Researcher: The target is bacterial uL18, a protein of the large ribosomal subunit. The binder is a 76-residue helical minibinder.

Target sequence: MVTKEQRRQKIKARVRGKISGTQEKPRLTVFRSNKQIYAQLIDDIAGRTLASASSLKLEMTGSKKEIAAKVGDEIAKAATEAGISTVVFDRNGYLFHGRIKELADAARKGGLKF

Starting binder: SSLSAYEMAELMARIIDRLVDRLAAVENIEAFDDDDTDRLLREVAREEGVSAEDVNYYLYRLIEFAKFFVREMRKQ

A model of the two together, with the target as the first chain:
């Protein structure tokens, strides 16, 4: 019988086994919904978010792609302020087009390398 | 049984707003532990009609992600 703790460790191991970020090369992870788009820079070793940006509190008008580009600009700015330049991009199964591409392109233009 | 990249992206787009709303209603998000996360993962998988084992990796990451942004919203 698998205990709850053993199951939690199995889940955590599966997450860490796909794409893993470090303090020196954090994982840039992106999620989108119908309403919002989000980005984090994660150190998976420390279990810590080093920088983040989202559209949650943005009072922006414009297309969803324009909003995604702004979030990309914001995550690049936050990364620079945290001393981060090189990242591992994790698109979480999203196709590289549309809002995901717009965010990534803006982050690259903002100085992130991936 | 595995979802395609497109199917996974559409699943996530359908549920992340709901997850953020549910987590925003949690009074003490700092106390929302791995047991709570696992329970929510299984509830969402059932609601979407998918096997929890097939989507476990993505839903776990999505829920932890949503918890983070709820915390950030509350710091304001």
């Amino acid at each position: 019988m698998v205990t709850k703790e053993q199951r939690r460790q199995k889940i955590k191991a599966r997450v860490r086994g796909k794409i893993s970020g470090t303090q020196e090369k954090p994982r840039l992870t992106v999620f989108r919904s119908n309403k919002q788009i989000y980005a984090q820079l994660i150190d998976d070793i420390a279990g810590r978010t080093l920088a983040s940006a989202s559209s949650l509190k943005l009072e922006m008008t414009g297309s969803k792609k324009e909003i995604a580009a702004k979030v990309g600009d914001e995550i690049a700015k936050a990364a620079t302020e945290a001393g981060i330049s090189t990242v591992v991009f994790d698109r979480n199964g999203y196709l590289f087009h549309g809002r995901i591409k717009e965010l990534a392109d803006a982050a690259r233009k903002g100085g992130l390398k991936f | 049984s595995s979802l395609s990249a497109y199917e996974m992206a559409e699943l996530m787009a359908r549920i992340i707003d709901r997850l953020v709303d549910r987590l925003a209603a949690v009074e003490n998000i700092e106390a929302f532990d791995d047991d709570d996360t696992d329970r929510l993962l299984r509830e969402v998988a059932r609601e979407e009609g998918v096997s929890a084992e097939d989507v476990n990796y993505y839903l776990y990451r999505l829920i932890e992600f949503a918890k983070f942004f709820v915390r950030e919203m509350r710091k304001q």

Where does it sit?

Modeller: Its first and third helices lie against the target's sheet, around F31, Y38 and Q40, and the binder also reaches a basic target helix running past R8, I11 and K18. Every structure and outcome here is computed, and none is measured.

Researcher: Take D17Y/N56K/F65H/F69Y. Binder D17 hydrogen-bonds to target S33, N56 touches I11, and F65 and F69 both lie against Y38 and Q40. In the model, does this tighten or loosen the complex?

Modeller: It loosens the modelled complex greatly, leaving no reliable pose. Making both phenylalanines more polar may spoil their packing, though the other mutations could contribute.

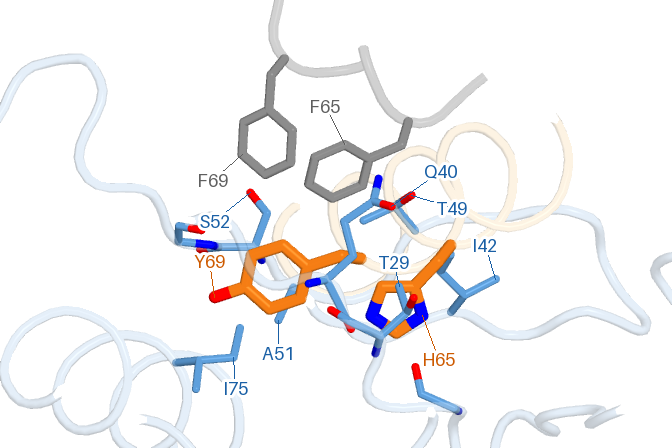
Binder F69Y and F65H overlaid on the earlier pose near target Q40 and S52, with old side chains gray, new ones orange and target residues blue. Each close-up shows one of several predicted models, with close polar atoms joined by dashes; the text counts only contacts that most of the models share.

Researcher: Binder A13 rests on target S33 and L62 on F31, while D38 grazes R7 and E72 grazes S52 and K57. If we swap in A13E/D38I/L62I/E72N, does the binder hold on differently?

Modeller: Yes, it is predicted to lose hold, and its placement becomes uncertain. Glutamate may not fit where alanine sits against the target's loop.

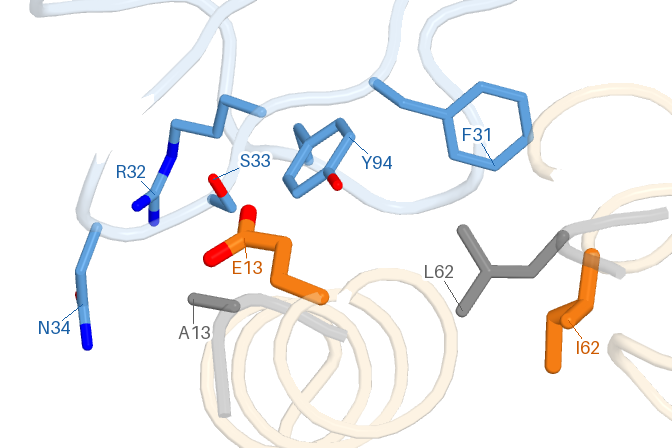
Binder A13E and L62I overlaid on the earlier pose near target F31 and S33.

Researcher: Verdict on M12F/D17L/R61W/L62E? Binder M12 and L62 cover target F31, D17 bonds to S33, and R61 forms a salt bridge with D90.

Modeller: Strongly detrimental in the prediction, with no dependable pose. Leucine cannot keep aspartate's hydrogen bond, and glutamate brings charge to an aromatic patch; either could matter.

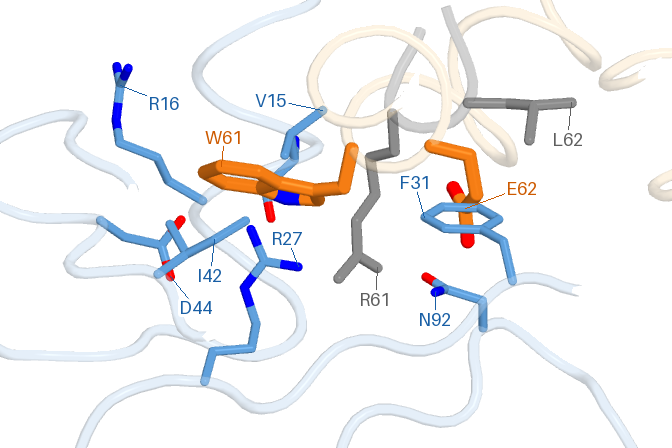
Binder R61W and L62E overlaid on the earlier pose near target V15, R27 and F31.

Researcher: Does A13L/D17E/V20S/F65D make a weaker binder? Binder A13 and D17 meet target S33, V20 brushes Y38, and F65 covers F31, Y38 and Q40.

Modeller: Yes, a much weaker predicted binder, with no settled position. One plausible cost is burying an aspartate where a ring fitted against the target's aromatics.

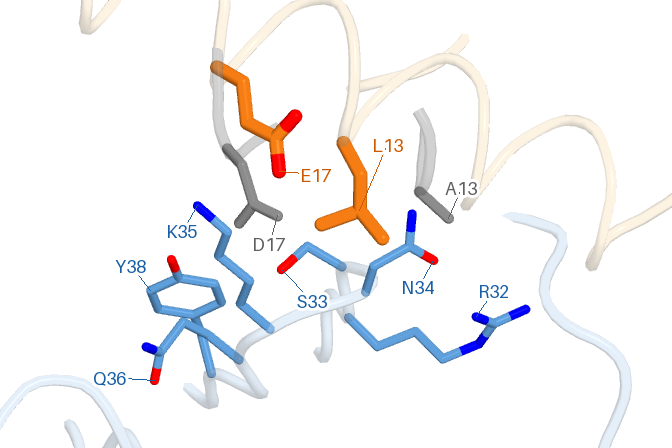
Binder D17E and A13L overlaid on the earlier pose near target S33 and K35.

Researcher: Would you expect R42E/L62A to destabilise the complex? Binder R42 has no lasting target contact, and L62 leans on target F31.

Modeller: No, predicted stability stays about the same. E42 makes no lasting contact either, and A62 only grazes F31, so leucine's full bulk seems dispensable. The starting sequence remains the working design.

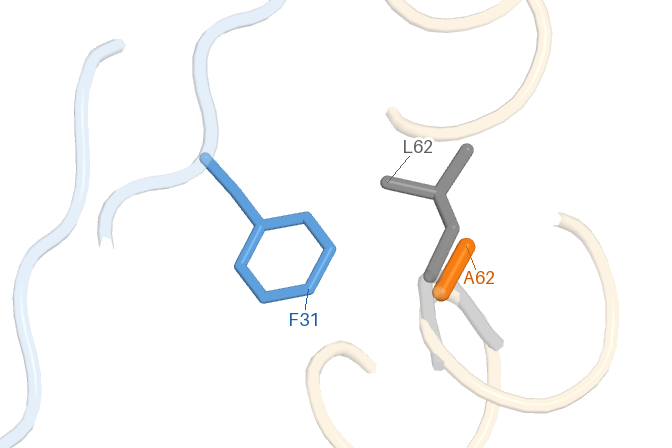
Binder L62A beside target F31.

Researcher: Does A5I/D17E/Y57H/Y60F tighten or loosen things? Binder A5 skims target G93, D17 bonds to S33, Y57 lies along R14 and K18, and Y60 meets I11.

Modeller: The modelled complex loosens greatly and has no trustworthy pose. Glutamate keeps D17's charge, but its extra carbon may misplace the hydrogen bond. That mutation is not isolated here.

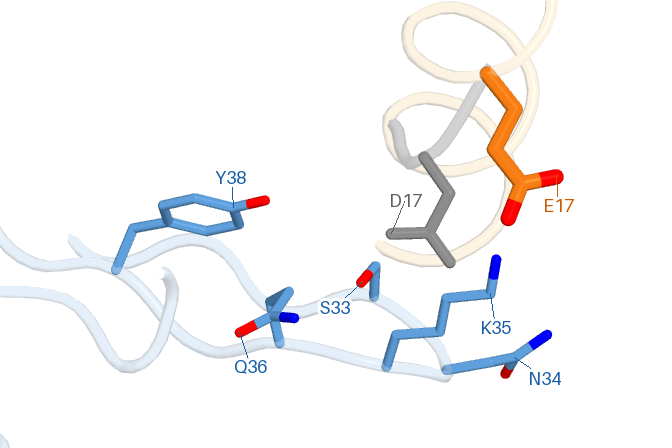
Binder D17E overlaid on the earlier pose near target S33, N34 and K35.

Researcher: With D34R/L62H/F65V/Q76E, does the hold change? Binder D34 touches target R8, L62 and F65 share F31, and Q76 touches K57.

Modeller: Yes, the predicted hold is weaker and the pose unclear. Valine probably covers too little of the sheet, and arginine may be repelled by the target's basic helix.

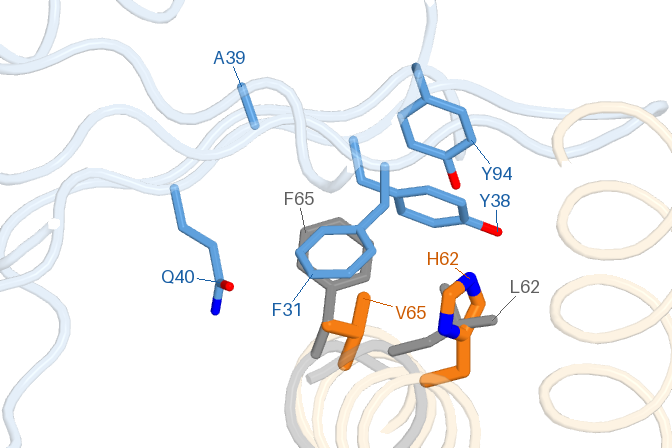
Binder F65V and L62H near target F31, Y38 and Q40.

Researcher: Verdict on D35Y/Y57F/Y58T/R61Y? Binder D35 pairs with target R8, Y57 lies along R14 and K18, and Y58 touches N92. R61 pairs with D90 but sits near the like-charged R27.

Modeller: Beneficial, by prediction, and this becomes the working design. Y61 rests on target V15 and F31, F57 just brushes I11 and R14, and Y35 and T58 make no lasting contact. Nonpolar packing and relief from R27's charge may offset the lost salt bridges, but no single mutation can be credited.

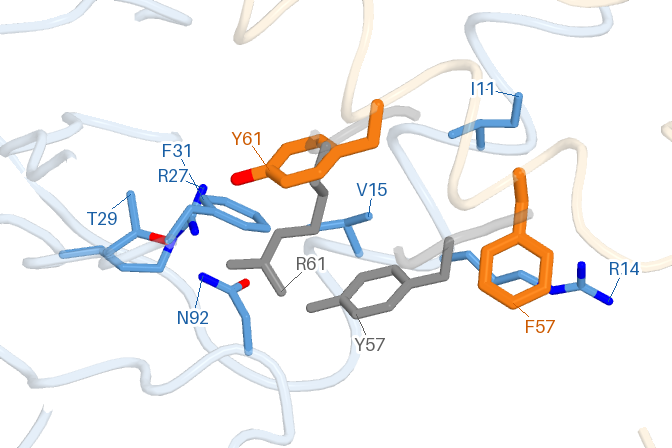
Binder R61Y and Y57F near target I11, R14, V15 and F31.

Researcher: Is A13F/K67M a weaker binder than that? Binder A13 sits against target S33, and K67 is near the positive R8.

Modeller: Yes, far weaker in the prediction, with no convincing pose. Removing a like charge should be harmless, so I suspect the ring crowds the target's loop. That would also fit the variants with glutamate or leucine at 13.

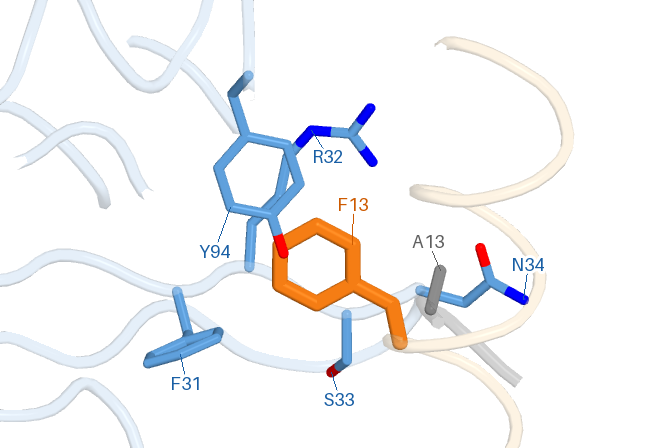
Binder A13F overlaid on the earlier pose near target R32, S33 and N34.

Researcher: Would M12L/D38E/R42E/F65H destabilise the complex? Binder M12 contacts target F31, F65 contacts F31 and Y38, and D38 and R42 have no regular partners.

Modeller: Yes, severe destabilisation is expected, and the binder cannot be placed reliably. The changes around target F31 are the likelier causes, since branched leucine and polar histidine pack differently from the residues they replace.

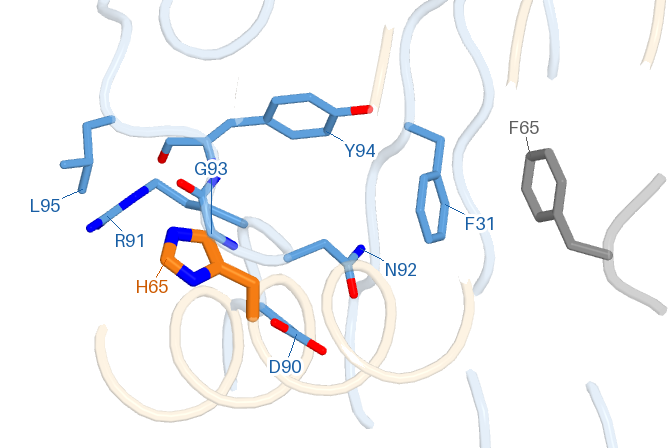
Binder F65H overlaid on the earlier pose near target F31, N92 and Y94.

Researcher: Tighter or looser with M12L/D17E/F57L/F65E? Binder M12 and F65 meet target F31, and F57 brushes I11 and R14. D17 bonds to S33 and the backbone of N34 and K35.

Modeller: Much looser in the model, without a credible pose. The variant probably disturbs both the hydrogen bonds to the loop and the nonpolar cover over F31.

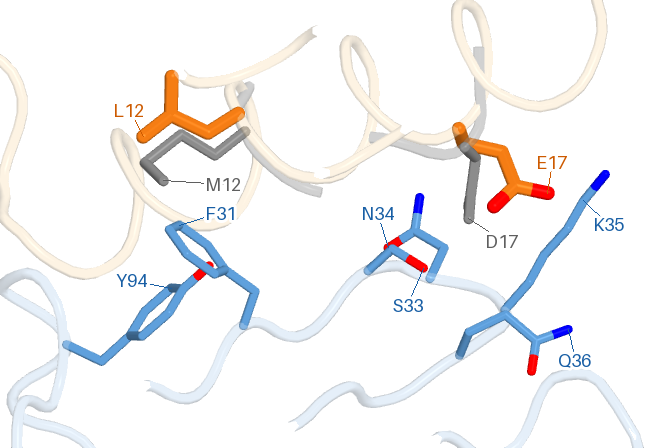
Binder D17E and M12L overlaid on the earlier pose near target F31, S33 and K35.

Researcher: If we swap in V55E/F68L, does it hold differently? Binder V55 makes no lasting target contact, while F68 lies on target Q40, T49 and S52.

Modeller: Yes, it is predicted to hold far better, making this the working design. L68 sits against target Q40 and I42, and E55 stays clear of the target. The pose shifts: binder A5 gains target L95, M12 gains Y94 and Y61 gains N92, while D21 loses its salt bridge to K35 and F69 leaves Q40 and S52. The smaller leucine may let the helices reseat, though added negative charge could also suit this basic target.

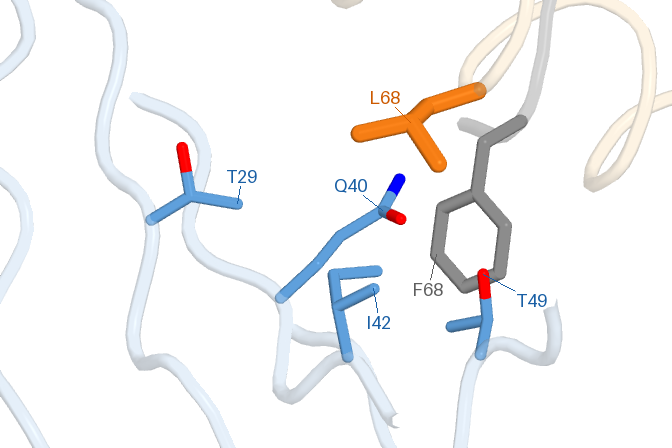
Binder F68L near target Q40, I42 and T49, with the old binder overlaid on the new pose.

Researcher: Verdict on Y35R/R42H/Y60F/L62E? Binder Y35 and R42 have no stable target partners, Y60 hydrogen-bonds to the backbone of target A13, and L62 touches F31.

Modeller: Heavily detrimental in the model, with no secure pose. Phenylalanine lacks the hydroxyl for that backbone bond. Position 62 accepted alanine, but a charge beside target F31 may be costlier than lost bulk.

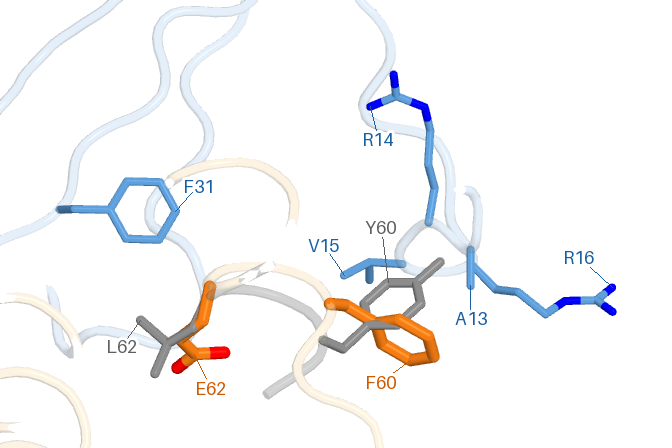
Binder Y60F and L62E overlaid on the earlier pose near target A13, V15 and F31.

Researcher: Does L62M/R71S weaken binding? Binder L62 touches target F31, and R71 hydrogen-bonds to T49.

Modeller: Yes, predicted binding is much weaker and the pose is unresolved. Serine is probably too short to reach T49, and methionine may fit poorly, but these contacts hardly explain so large a loss.

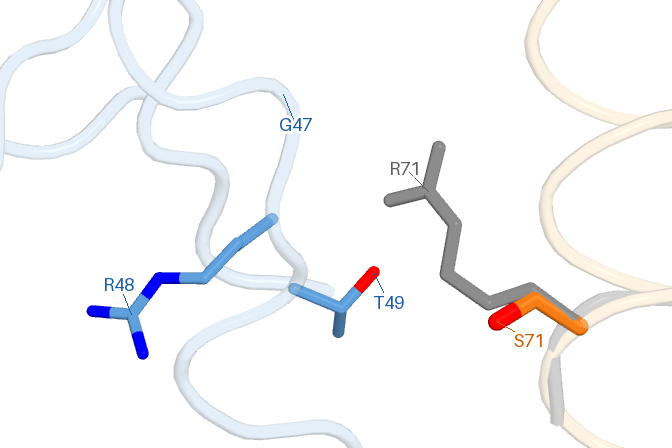
Binder R71S overlaid on the earlier pose near target G47, R48 and T49.

Researcher: Would you expect A9E/R46K/Y61R/E72I to destabilise the complex? Binder A9 touches target Y94, Y61 lies on N92 and G93, E72 bonds to S52, and R46 has no lasting contact.

Modeller: No, the complex is predicted to be stabilised, and this becomes the working design. E9 keeps target Y94 and adds a salt bridge to R32 and a hydrogen bond to L95's backbone. The restored R61 pairs with D90 and bonds to N92, I72 rests on T49, and K46 stays out of contact.

The pose shifts too. Binder D17 gains target Q36 and Y38, and V20 settles on Y38, while A5 leaves L95, A13 leaves S33 and D17 releases N34's backbone. The complementary charges plausibly help, but since replacing R61 was also part of a predicted gain, its value may depend on its surroundings.

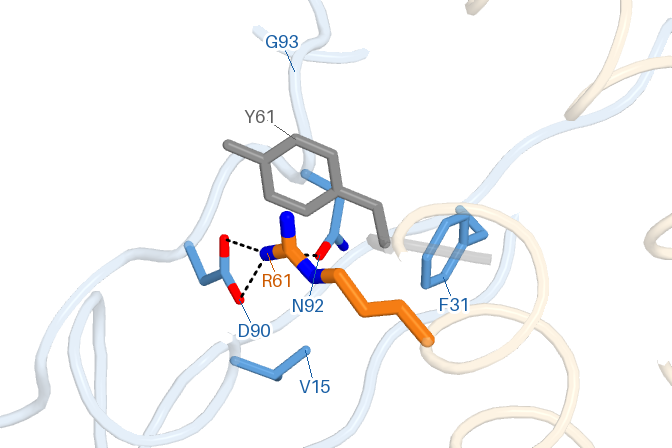
Binder Y61R near target D90, N92 and G93.

Researcher: Does I16T/F65L tighten or loosen it? Binder I16 covers target F31, S33 and Y38, and F65 spans T29, F31, Y38 and Q40.

Modeller: It greatly loosens the modelled complex, and no pose is convincing. Both replacements are smaller and threonine is polar, so they probably underfill the nonpolar centre of the interface.

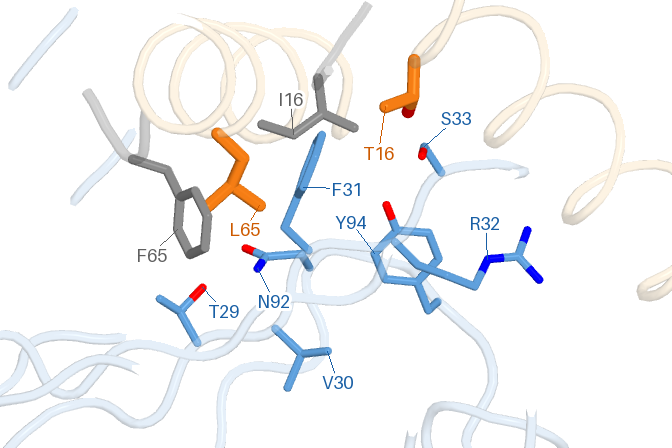
Binder F65L and I16T near target T29, F31 and S33.

Researcher: Does D34E/N56H change the hold? Binder D34 touches target R8 and forms a salt bridge with K12, while N56 grazes I11.

Modeller: Yes, it loses hold in the prediction. E34 merely brushes target I11, without the salt bridge, and H56 skims R14. Keeping the charge seems insufficient when the longer side chain sits elsewhere.

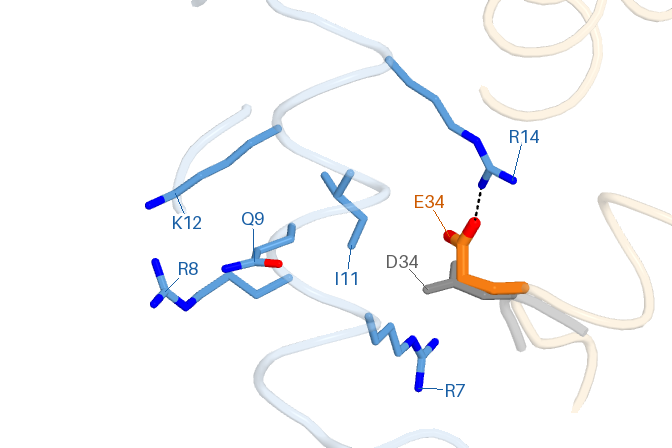
Binder D34E near target R8, I11 and K12.

Researcher: Verdict on M12V/I72L? Binder M12 lies against target F31 and Y94, and I72 against T49.

Modeller: Predicted to be very detrimental. V12 only grazes target Y94, and L72 only grazes S52. As the pose shifts, binder A13 and D17 return to the S33 loop, but D17 loses Q36 and Y38, and D34 loses K12. Valine probably lacks methionine's reach, although the mutations cannot be separated.

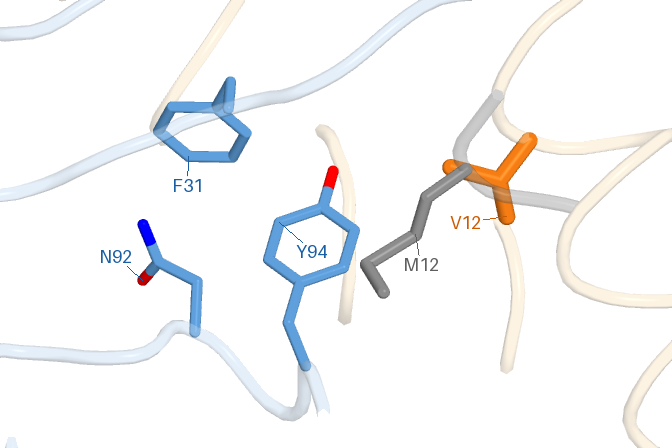
Binder M12V near target F31, N92 and Y94.

Researcher: Which design comes out best overall?

Modeller: The working design, predicted to bind far better than the start. It carries A9E/D35Y/R46K/V55E/Y57F/Y58T/F68L/E72I, with arginine back at 61.

Final binder: SSLSAYEMEELMARIIDRLVDRLAAVENIEAFDDYDTDRLLREVAKEEGVSAEDENFTLYRLIEFAKLFVRIMRKQ

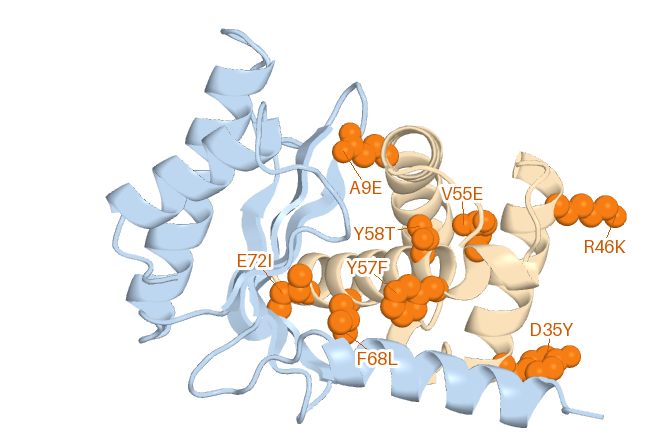
The whole final complex, with the target pale blue, the binder pale orange and side chains that differ from the start as orange spheres.

Researcher: What does this target want from a binder?

Modeller: The predictions favor a nonpolar centre, with binder M12, I16 and F65 over target F31, and F69 along Y38 and the neighbouring strand. Beside it, they favor aliphatic L68 and I72 against target I42 and T49, and aromatic F57 and Y60 against the basic helix.

Around that centre they favor well-placed charges: binder E9 for target R32, D34 for K12 and R61 for D90, though tyrosine at 61 also worked in an earlier pose. Binder D17 supplies hydrogen bonds to target S33 and Y38.

They disfavor enlarging binder A13, lengthening the aspartates at 17 or 34, replacing M12, shrinking F65 or making it polar, and putting charge at 62, where alanine is tolerated. Because the mutations always came in groups, these preferences remain inferences.